# Fitting an antibody Fv to a schistosome dynein light chain

This site on the dynein light chain of Schistosomatidae poses a problem of mixed chemistry. Its largely helical surface interleaves acidic and basic side chains with aromatic and aliphatic ones, so a binder has to cover nonpolar patches without stranding the polar groups beside them.

The target sequence: MPDDQTKIIMAYMPKDMENNAINWFTEAYSTYTTFKDMADYLKQKFDHIYGRNWQCVIGRDFESSITHLDNNLIYFYSKSLEILLFKTAY

The starting Fv: VH: DVKLVESGGGLVKLGGSLKLSCAASGFTFSDYAMSWVRQTPEKRLELVAVIFPSGEQKYYPDTVKGRFTISRDNAQNTLYLQMSSLKSEDTALYYCARLDINELEAMDYWGQGTTLTVSS VL: DVVMTQTPLSLPVSLGDQASISCRSSQSLELFDGINYLHWYLQKPGQSPKLLIYKASNRFSGVPDRFSGSGSGTDFTLKISRVEAEDLGVYFCSQFYDYPFTFGGGTKLEIK

Folding the sequences together gives this model.
């Protein structure tokens, strides 16, 4: 059965940003039906509040190798999904 | 009552440095983003810097990036702006403003301002 | 940078008149969530700016209901239904859509 509890796997960001990432994902999940729209929402909220260039990946089973700006990454489970959110230089 | 009081303005030569302070009271300072906004002699308002609640994330427009540093002391409820390599176009009234990033997404309370004059 | 253009630059009125101030942005201020990130401020003579309207149409705490904001996308309007003496000053629109947040040039509301 999907795990519907939020679990932070890796967080390199301030606590207030962690909380916003989780809260805005929860909002996106309740609002949109596709992973693409959820990821677009979360990315756009972070771009809007914290400045460009945020990237967001949402899925059920993925591997990643990425470069991110220091203190600008969170990776968490929520609603049986994996959410990777990070900021790049470009 | 939300209160923001800027200080530290004055007359500074071209290329000089100055540090502004803003004392905050009447709210939980560490929960809010803060900003500096300046008003030029022509009365135009310009964003100068943003700092997020933890003090670890910051934004600067290109006009001041590399010359100005925003910082905060959450234990003392104080916001700072360290300015260096000052130019004549930096002459302005500098406001401290609270930035609500969760509900309003706006600068909801502003101080009275402190004046910086850059002379040749 | 998003450019904010206000008209008129000066708006002379009589007390009790309706006043209307226009703000136009160089790009849409509507985010993916359908919200327009356009705010209105009033700077009374000798004072700092004060928030009046946020997100195009919402009155900030303590702002009288004679102030109303409307518009979307690139065109926004602030209306004052019955101007009072305390309403005099310079009105600024601002955008919180994209960094750097920017302000309009201001509209001075003054008595004829």
């Amino acid at each position: 059965m999907p795990d519907d509890q939020t679990k932070i796997i890796m967080a390199y960001m301030p606590k207030d940003m962690e909380n916003n990432a989780i809260n805005w994902f929860t909002e996106a999940y309740s609002t949109y039906t596709t992973f693409k729209d959820m990821a677009d929402y979360l990315k756009q909220k972070f771009d809007h509040i914290y400045g460009r260039n945020w990237q967001c990946v949402i899925g059920r089973d993925f591997e990643s190798s990425i470069t991110h700006l220091d203190n600008n990454l969170i990776y968490f489970y929520s609603k049986s999904l994996e959410i990777l959110l990070f900021k790049t230089a470009y | 009552d939300v209160k923001l009081v800027e200080s530290g303005g004055g007359l500074v030569k071209l290329g000089g440095s100055l540090k502004l302070s803003c004392a905050a009271s009447g709210f939980t300072f560490s929960d809010y983003a803060m900003s500096w906004v300046r008003q030029t002699p022509e009365k135009r308002l310009e964003l100068v810097a943003v700092i997020f609640p933890s003090g670890e994330q910051k934004y600067y427009p290109d006009t001041v990036k590399g010359r100005f540093t925003i910082s905060r002391d959450n234990a003392q409820n104080t916001l700072y702006l360290q300015m260096s390599s000052l130019k004549s176009e930096d002459t302005a009234l500098y406001y401290c403003a609270r930035l609500d990033i969760n509900e309003l997404e706006a600068m909801d309370y502003w101080g009275q301002g402190t004046t910086l004059t850059v002379s040749s | 940078d998003v450019v904010m253009t206000q008209t008129p630059l000066s708006l002379p009125v009589s007390l009790g008149d309706q006043a209307s101030i226009s703000c136009r942005s160089s790009q849409s201020l509507e985010l993916f969530d359908g919200i327009n990130y356009l705010h209105w401020y009033l700077q009374k003579p000798g004072q700092s700016p004060k928030l009046l309207i946020y997100k195009a149409s919402n009155r900030f705490s303590g702002v009288p209901d004679r102030f109303s904001g409307s518009g979307s996308g690139t065109d926004f309007t602030l209306k004052i239904s019955r101007v009072e003496a305390e309403d005099l000053g310079v009105y600024f629109c601002s955008q919180f859509y994209d960094y750097p947040f920017t302000f309009g040039g201001g509209t001075k509301l003054e008595i004829k």

H: and L: mark the antibody's heavy and light chains, numbered sequentially rather than by an antibody scheme; unprefixed residues are the target's. Every structure and binding outcome here is predicted, and none is measured. Each variant is built on and compared with the working design, the best so far.

## Variant 1

With H:Phe52 to Val and L:Tyr99 to Phe, computed binding falls steeply. In the starting design, H:Phe52 of CDR-H2 rests on Ile49 and Tyr50, while L:Tyr99 of CDR-L3 covers Ile49 and Gly51 and hydrogen-bonds to the Ile49 backbone. The variant cannot be placed reliably. Losing either the heavy-chain ring or the light-chain hydroxyl could be responsible.

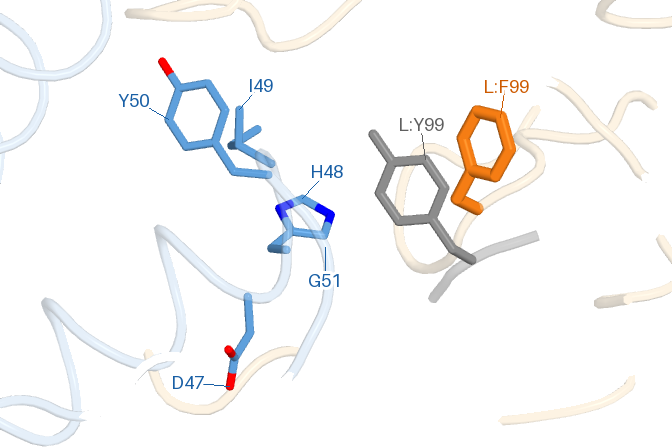
L:Tyr99 to Phe beside Ile49 and Gly51, with the old side chain gray, the new one orange and target residues blue. Dashes in these pictures mark polar contacts in a single prediction; only those that persist from model to model count as bonds in the text.

## Variant 2

H:Ser54 to Asn, paired with L:Tyr99 to Glu, makes the modelled interface deteriorate severely. No dependable complex emerges. The CDR-H2 serine had lain against Pro14, and asparagine is only modestly larger. The likelier problem is the glutamate, which offers a charge where a ring had covered Ile49 and Gly51.

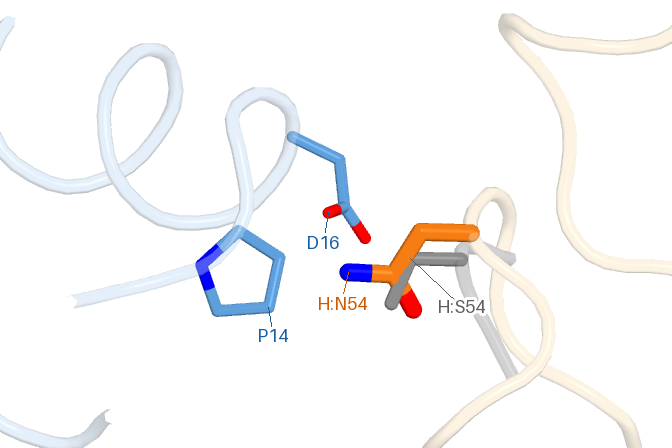
H:Ser54 to Asn near Pro14 and Asp16.

## Variant 3

Computed binding goes down with L:Tyr37 to Gln and L:Tyr99 to Asn. The glutamine, in CDR-L1, keeps the tyrosine's contact with His48, but the asparagine only skims the stretch from His48 to Gly51, giving up both packing and the hydrogen bond. L:Tyr97 also loses its backbone bond to His48. Asparagine is probably too short to replace the ring.

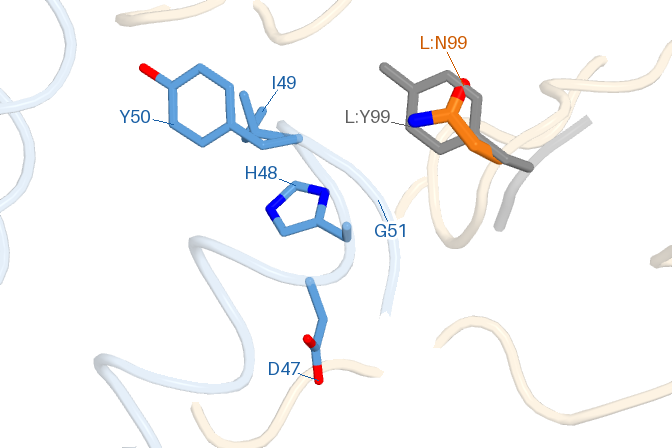
L:Tyr99 to Asn along the target segment from Asp47 to Gly51.

## Variant 4

The edits are H:Ile101 to Leu and L:Leu31 to Ile, and the modelled interface deteriorates. The CDR-H3 leucine still meets Ile49, but the CDR-L1 isoleucine pulls back from His48, and H:Glu105 loses its hydrogen bond to that histidine. These swaps only move a branch point, which suggests that shape matters here as well as hydrophobicity.

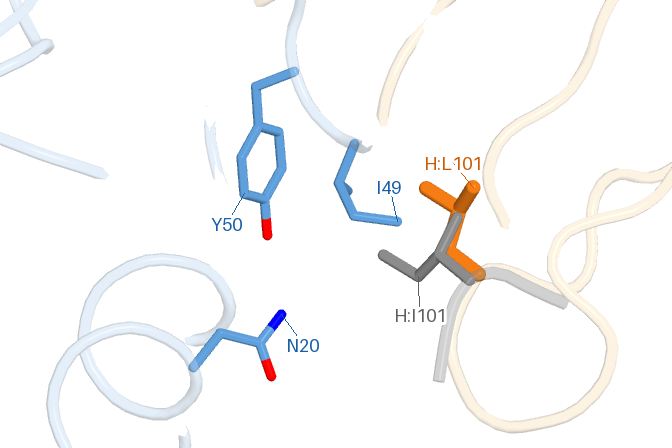
H:Ile101 to Leu among Asn20, Ile49 and Tyr50.

## Variant 5

With L:Asp33 to Leu and L:Phe101 to Tyr, computed binding goes up. The CDR-L1 aspartate had only grazed Tyr41 and Lys45, whereas leucine settles against Thr31. In CDR-L3, the phenylalanine scarcely reached His48; tyrosine adds a hydroxyl and a hydrogen bond to its backbone. L:Tyr99 also picks up Tyr50. Either edit may contribute, and both enter the working design.

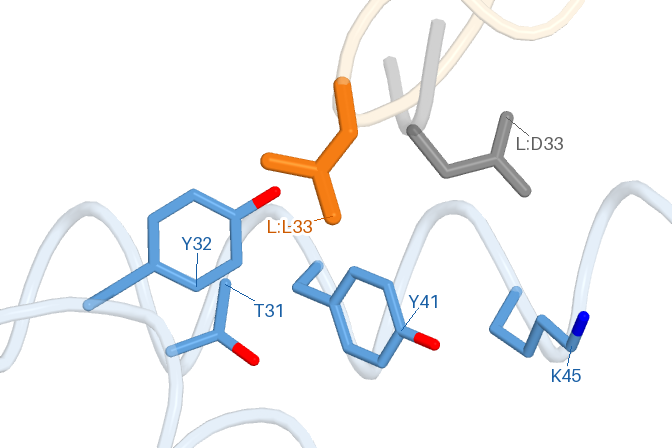
L:Asp33 to Leu with Thr31, Tyr32, Tyr41 and Lys45.

## Variant 6

The modelled interface improves with L:Phe32 to Leu and L:Tyr37 to Glu, both in CDR-L1. The phenylalanine lay on Tyr41, Gln44 and Lys45. Leucine trades Lys45 for Asp40 and gains a backbone hydrogen bond to Gln44, while the glutamate stays against His48. L:Leu31 now reaches Gln44 and L:Leu33 shifts from Thr31 to Tyr41, as though the loop sits more snugly on the helix. Both edits are kept.

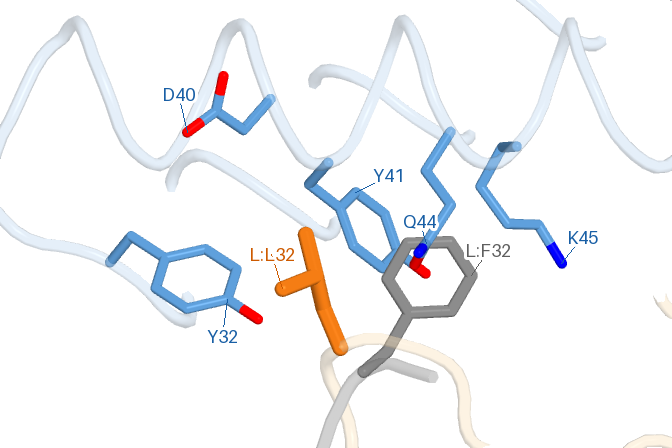
L:Phe32 to Leu against Asp40, Tyr41, Gln44 and Lys45.

## Variant 7

Combining H:Glu56 to Gln, H:Glu105 to Phe, L:Leu31 to Ile and L:Asp98 to Ser sends computed binding sharply down. The model finds no convincing placement. Three acids disappear together: H:Glu56 of CDR-H2 had hydrogen-bonded to Asn71, H:Glu105 of CDR-H3 had paired with Lys45, and L:Asp98 of CDR-L3 with Arg52. Losing both salt bridges is a plausible cause.

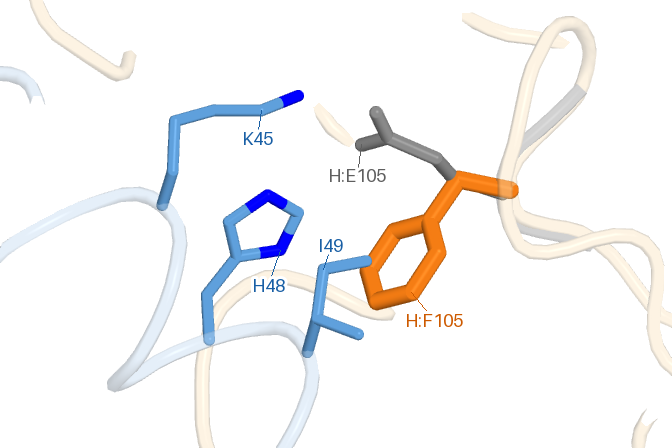
H:Glu105 to Phe near Lys45, His48 and Ile49, overlaid on the earlier design's pose.

## Variant 8

H:Ser54 to Ile, H:Gln57 to Leu, H:Ile101 to Met and L:Asp98 to Trp together make the modelled interface far poorer. Its geometry is too uncertain to read. H:Gln57, in CDR-H2, had touched Pro14 and Met17 and hydrogen-bonded to the Asn71 backbone. A leucine side chain cannot make that bond, nor can tryptophan balance Arg52, so the added hydrophobic surface probably comes at the expense of polar partners.

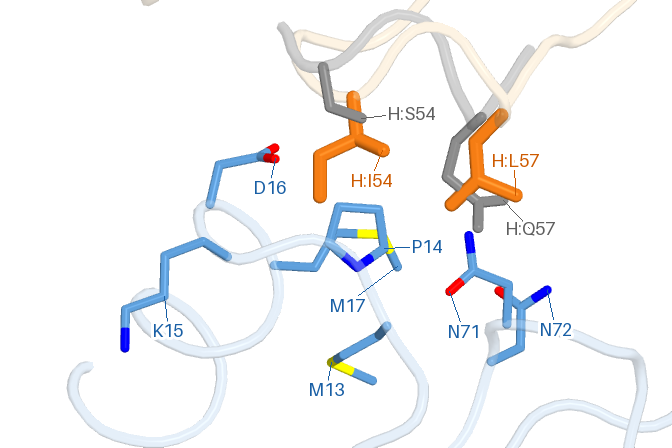
H:Gln57 to Leu and H:Ser54 to Ile near Pro14, Asp16, Met17 and Asn71, overlaid on the earlier design's pose.

## Variant 9

Computed binding drops heavily with H:Phe52 to Tyr, H:Glu56 to Thr, H:Glu105 to His and L:Asp98 to Lys. No trustworthy arrangement is found. In the old geometry, the lysine would face Arg52 with a like charge, histidine would leave Lys45 without its acid, and threonine might fall short of Asn71. Their separate costs are unknown.

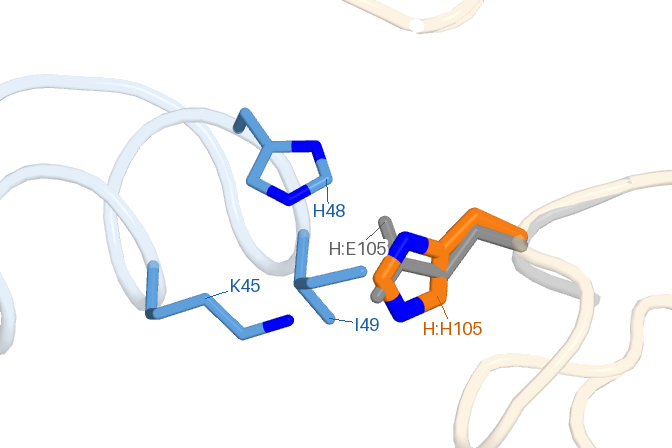
H:Glu105 to His near Lys45, His48 and Ile49, overlaid on the earlier design's pose.

## Variant 10

This variant carries H:Pro53 to Leu, H:Gln57 to Asp, H:Ile101 to Leu and L:Tyr97 to Phe, and the modelled interface deteriorates greatly. Where the Fv sits is unresolved. L:Tyr97 had little contact to lose, but H:Pro53 rested on Asp16 and H:Gln57 bonded to Asn71. Removing the proline may loosen CDR-H2, while aspartate is shorter than glutamine and lacks its amide donor.

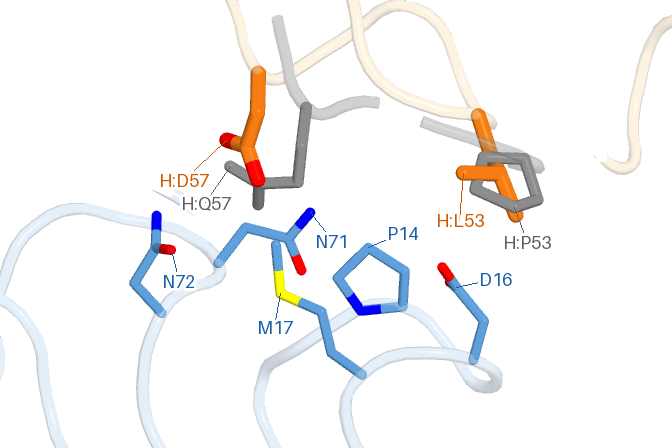
H:Gln57 to Asp and H:Pro53 to Leu near Pro14, Asp16, Met17 and Asn71.

## Variant 11

H:Gln57 to Glu and the reversion of L:Leu32 to Phe bring computed binding down. Glutamate keeps Met17 but loses Pro14 and the Asn71 backbone bond, as expected if the amide was the donor. H:Glu56 lets go of Asn71 too. The phenylalanine loses Asp40 yet retains the backbone bond to Gln44, so that bond does not require leucine.

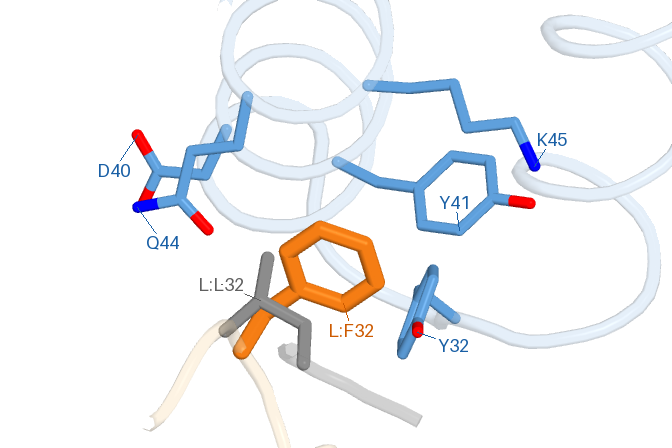
L:Leu32 to Phe beside Asp40, Tyr41 and Gln44.

## Variant 12

With H:Glu105 to Asp and L:Leu33 to Glu, the modelled interface deteriorates. Aspartate preserves the Lys45 salt bridge and the His48 hydrogen bond but, one methylene shorter, no longer packs against His48 and Ile49. The light-chain glutamate keeps Tyr32 and loses Tyr41. New hydrogen bonds from H:Ser54 to Asp16 and L:Glu37 to His48 apparently cannot offset the losses.

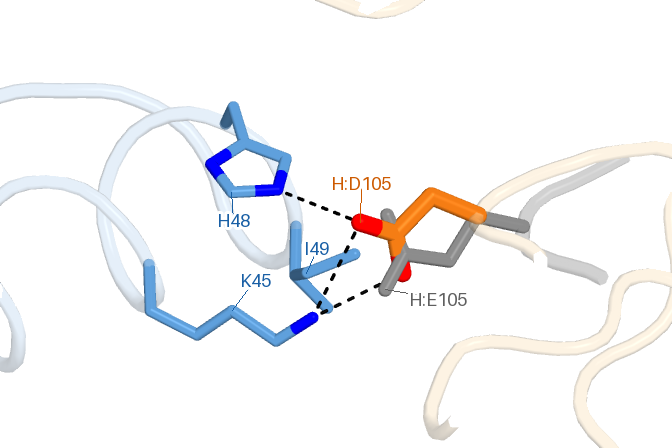
H:Glu105 to Asp with Lys45, His48 and Ile49.

## Variant 13

Computed binding plunges with H:Glu105 to Arg and L:Phe96 to Leu. The prediction settles on no credible complex. L:Phe96, in CDR-L3, had bonded to His48 through its backbone, which leucine could in principle also do. Suspicion falls more on the arginine, which puts a positive charge where Lys45 had an acid.

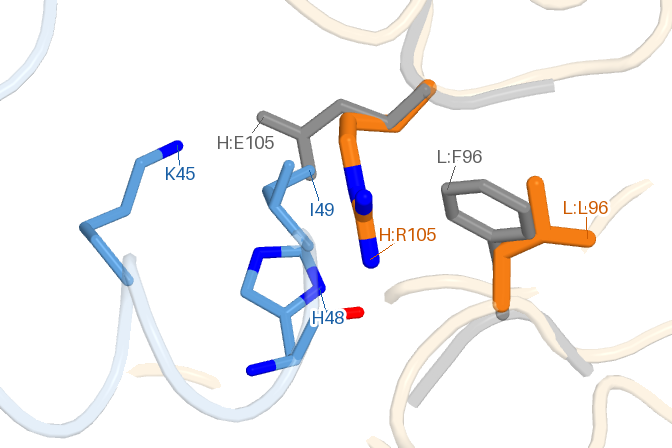
H:Glu105 to Arg and L:Phe96 to Leu near Lys45, His48 and Ile49, overlaid on the earlier design's pose.

## Variant 14

The edits are H:Asn102 to Thr, L:Leu33 to Gly, L:Phe96 to Met and L:Tyr97 to Arg, and computed binding goes up. The CDR-H3 threonine gives up a hydrogen bond to Asn20, and glycine abandons the packing on Tyr32 and Tyr41. Methionine keeps the backbone bond to His48, while arginine stays as peripheral as the tyrosine was. Only L:Tyr99 gains a contact, with His48, so the contacts do little to explain the result. All four edits join the working design.

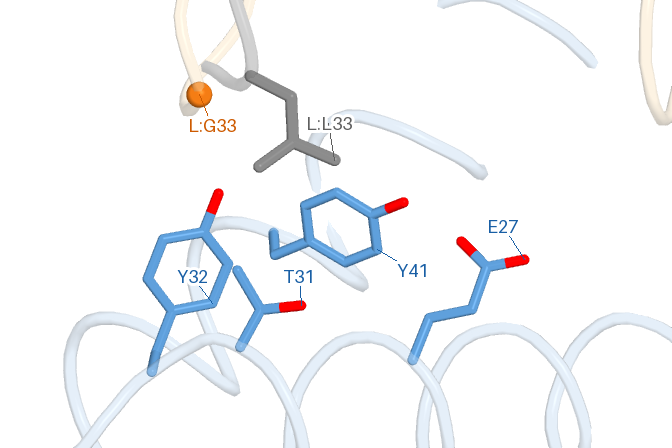
L:Leu33 to Gly near Thr31, Tyr32 and Tyr41.

## Variant 15

H:Ile101 to Val with H:Glu105 to Trp causes a major deterioration of the modelled interface. No binding mode is predicted with confidence. Both CDR-H3 residues had touched Ile49. Valine offers less surface to it and to Tyr50, while tryptophan removes the charge facing Lys45 and may crowd His48.

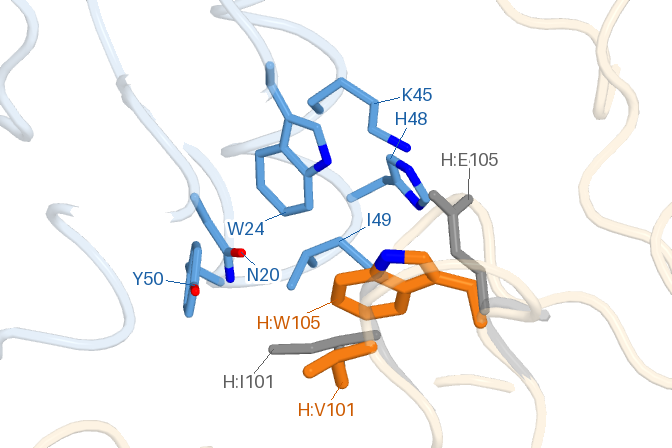
H:Glu105 to Trp and H:Ile101 to Val near Lys45, His48, Ile49 and Tyr50, overlaid on the earlier design's pose.

## Variant 16

With H:Ser54 to Asn and L:Leu31 to Phe, computed binding goes far down. Asparagine reaches Pro14, which the serine now only brushed. The phenylalanine keeps Gln44 but leaves His48 for Tyr41 and Lys45. Meanwhile H:Glu56 loses Pro14, L:Leu32 its backbone bond to Gln44, and L:Asp98 its salt bridge to Arg52. The larger ring may be nudging the light chain out of register.

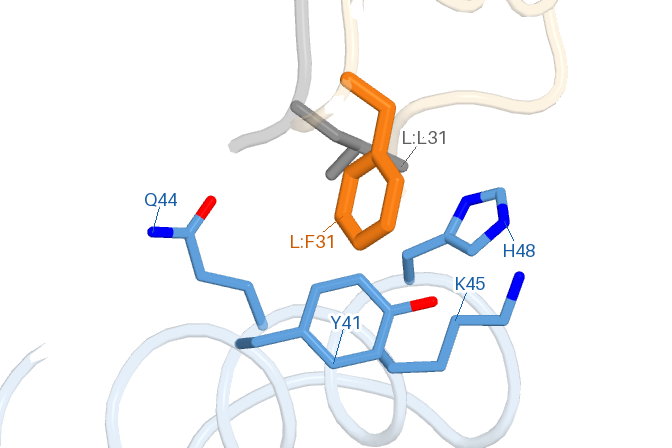
L:Leu31 to Phe among Tyr41, Gln44, Lys45 and His48.

## Variant 17

The modelled interface deteriorates markedly with H:Phe52 to Tyr, H:Pro53 to Asn, H:Glu56 to Leu and L:Tyr101 to Asn. H:Tyr52 keeps its packing and adds a hydrogen bond to the Ile49 backbone, and H:Asn53 still meets Asp16. However, H:Leu56 holds Pro14 without bonding to Asn71, L:Asn101 makes no lasting contact, and L:Tyr99 slips off His48. These losses seem to outweigh the new bond.

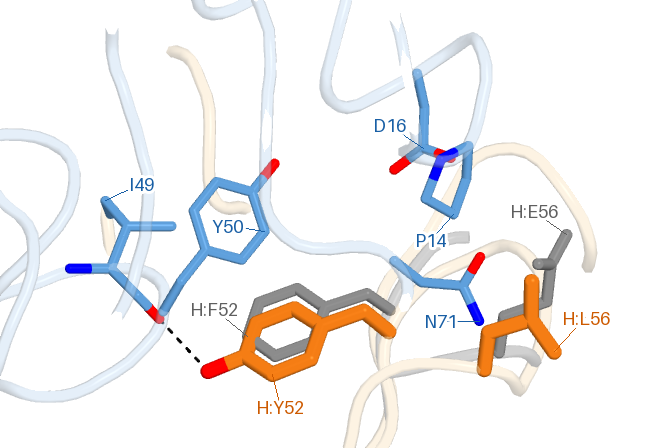
H:Phe52 to Tyr and H:Glu56 to Leu with Pro14, Ile49, Tyr50 and Asn71.

## Variant 18

H:Ser54 to Leu, L:Leu31 to Phe, L:Gly33 to Phe and L:Tyr101 to Ser lower computed binding drastically. The larger side chains all find partners: H:Leu54 meets Lys15 and Asp16, L:Phe31 adds Lys45, and L:Phe33 covers Thr31 and Tyr41. Yet L:Leu32 loses Asp40 and its bond to Gln44, and the serine loses the bond to the His48 backbone, presumably for lack of reach. New bonds to His48 from L:Glu37 and L:Arg97 do not rescue it.

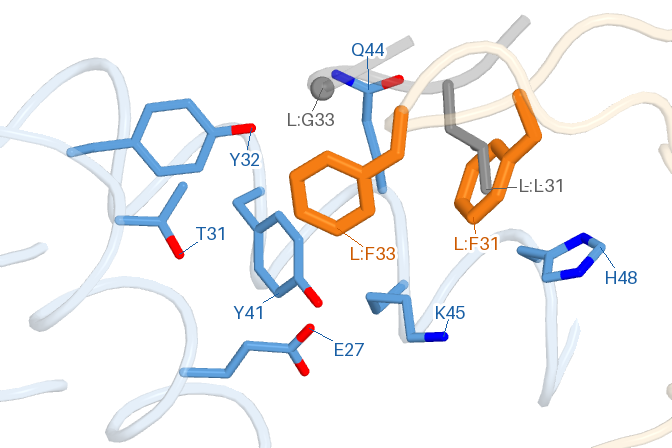
L:Leu31 to Phe and L:Gly33 to Phe near Thr31, Tyr41, Gln44, Lys45 and His48.

## What this target wants

The best design is variant 14, which also carries the edits of variants 5 and 6. Its interface is confidently modelled, and its computed binding is far above that of the start.

The final Fv: VH: DVKLVESGGGLVKLGGSLKLSCAASGFTFSDYAMSWVRQTPEKRLELVAVIFPSGEQKYYPDTVKGRFTISRDNAQNTLYLQMSSLKSEDTALYYCARLDITELEAMDYWGQGTTLTVSS VL: DVVMTQTPLSLPVSLGDQASISCRSSQSLELLGGINELHWYLQKPGQSPKLLIYKASNRFSGVPDRFSGSGSGTDFTLKISRVEAEDLGVYFCSQMRDYPYTFGGGTKLEIK

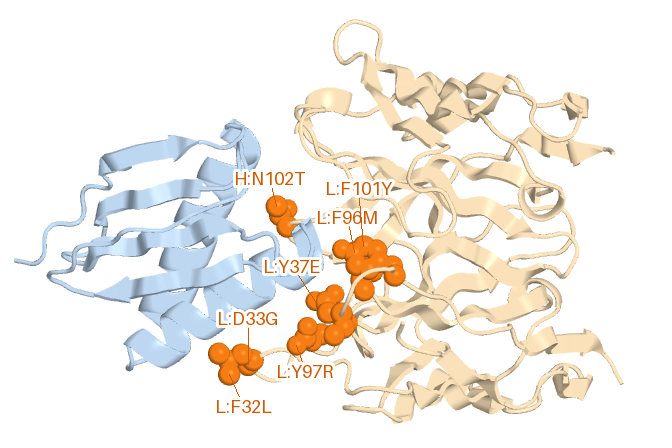
The final complex, with the target pale blue, the binder pale orange and side chains that differ from the start as orange spheres.

No edit was tested alone, so the preferences of individual positions are inferences. The predictions favor a close fit around His48, Ile49 and Tyr50, with an aromatic ring at H:52, isoleucine at H:101, and tyrosines at L:99 and L:101, long enough to hydrogen-bond to the target backbone. The backbone of L:96 adds a bond to His48 as either phenylalanine or methionine.

Around this core, they favor acids facing the basic residues: L:Asp98 for Arg52 and H:Glu105 for Lys45, where glutamate's length also provides packing. In CDR-H2, H:Pro53 rests on Asp16, while H:Glu56 and the amide of H:Gln57 hold Asn71. In CDR-L1, leucines at L:31 and L:32 follow the helix from Asp40 to His48, with L:Glu37 beside the histidine; L:33 can do without a side chain.

The predictions argue against removing or reversing the salt-bridging charges, shortening the CDR-L3 tyrosines, reshaping L:Leu31, or adding hydrophobic bulk at the cost of established hydrogen bonds.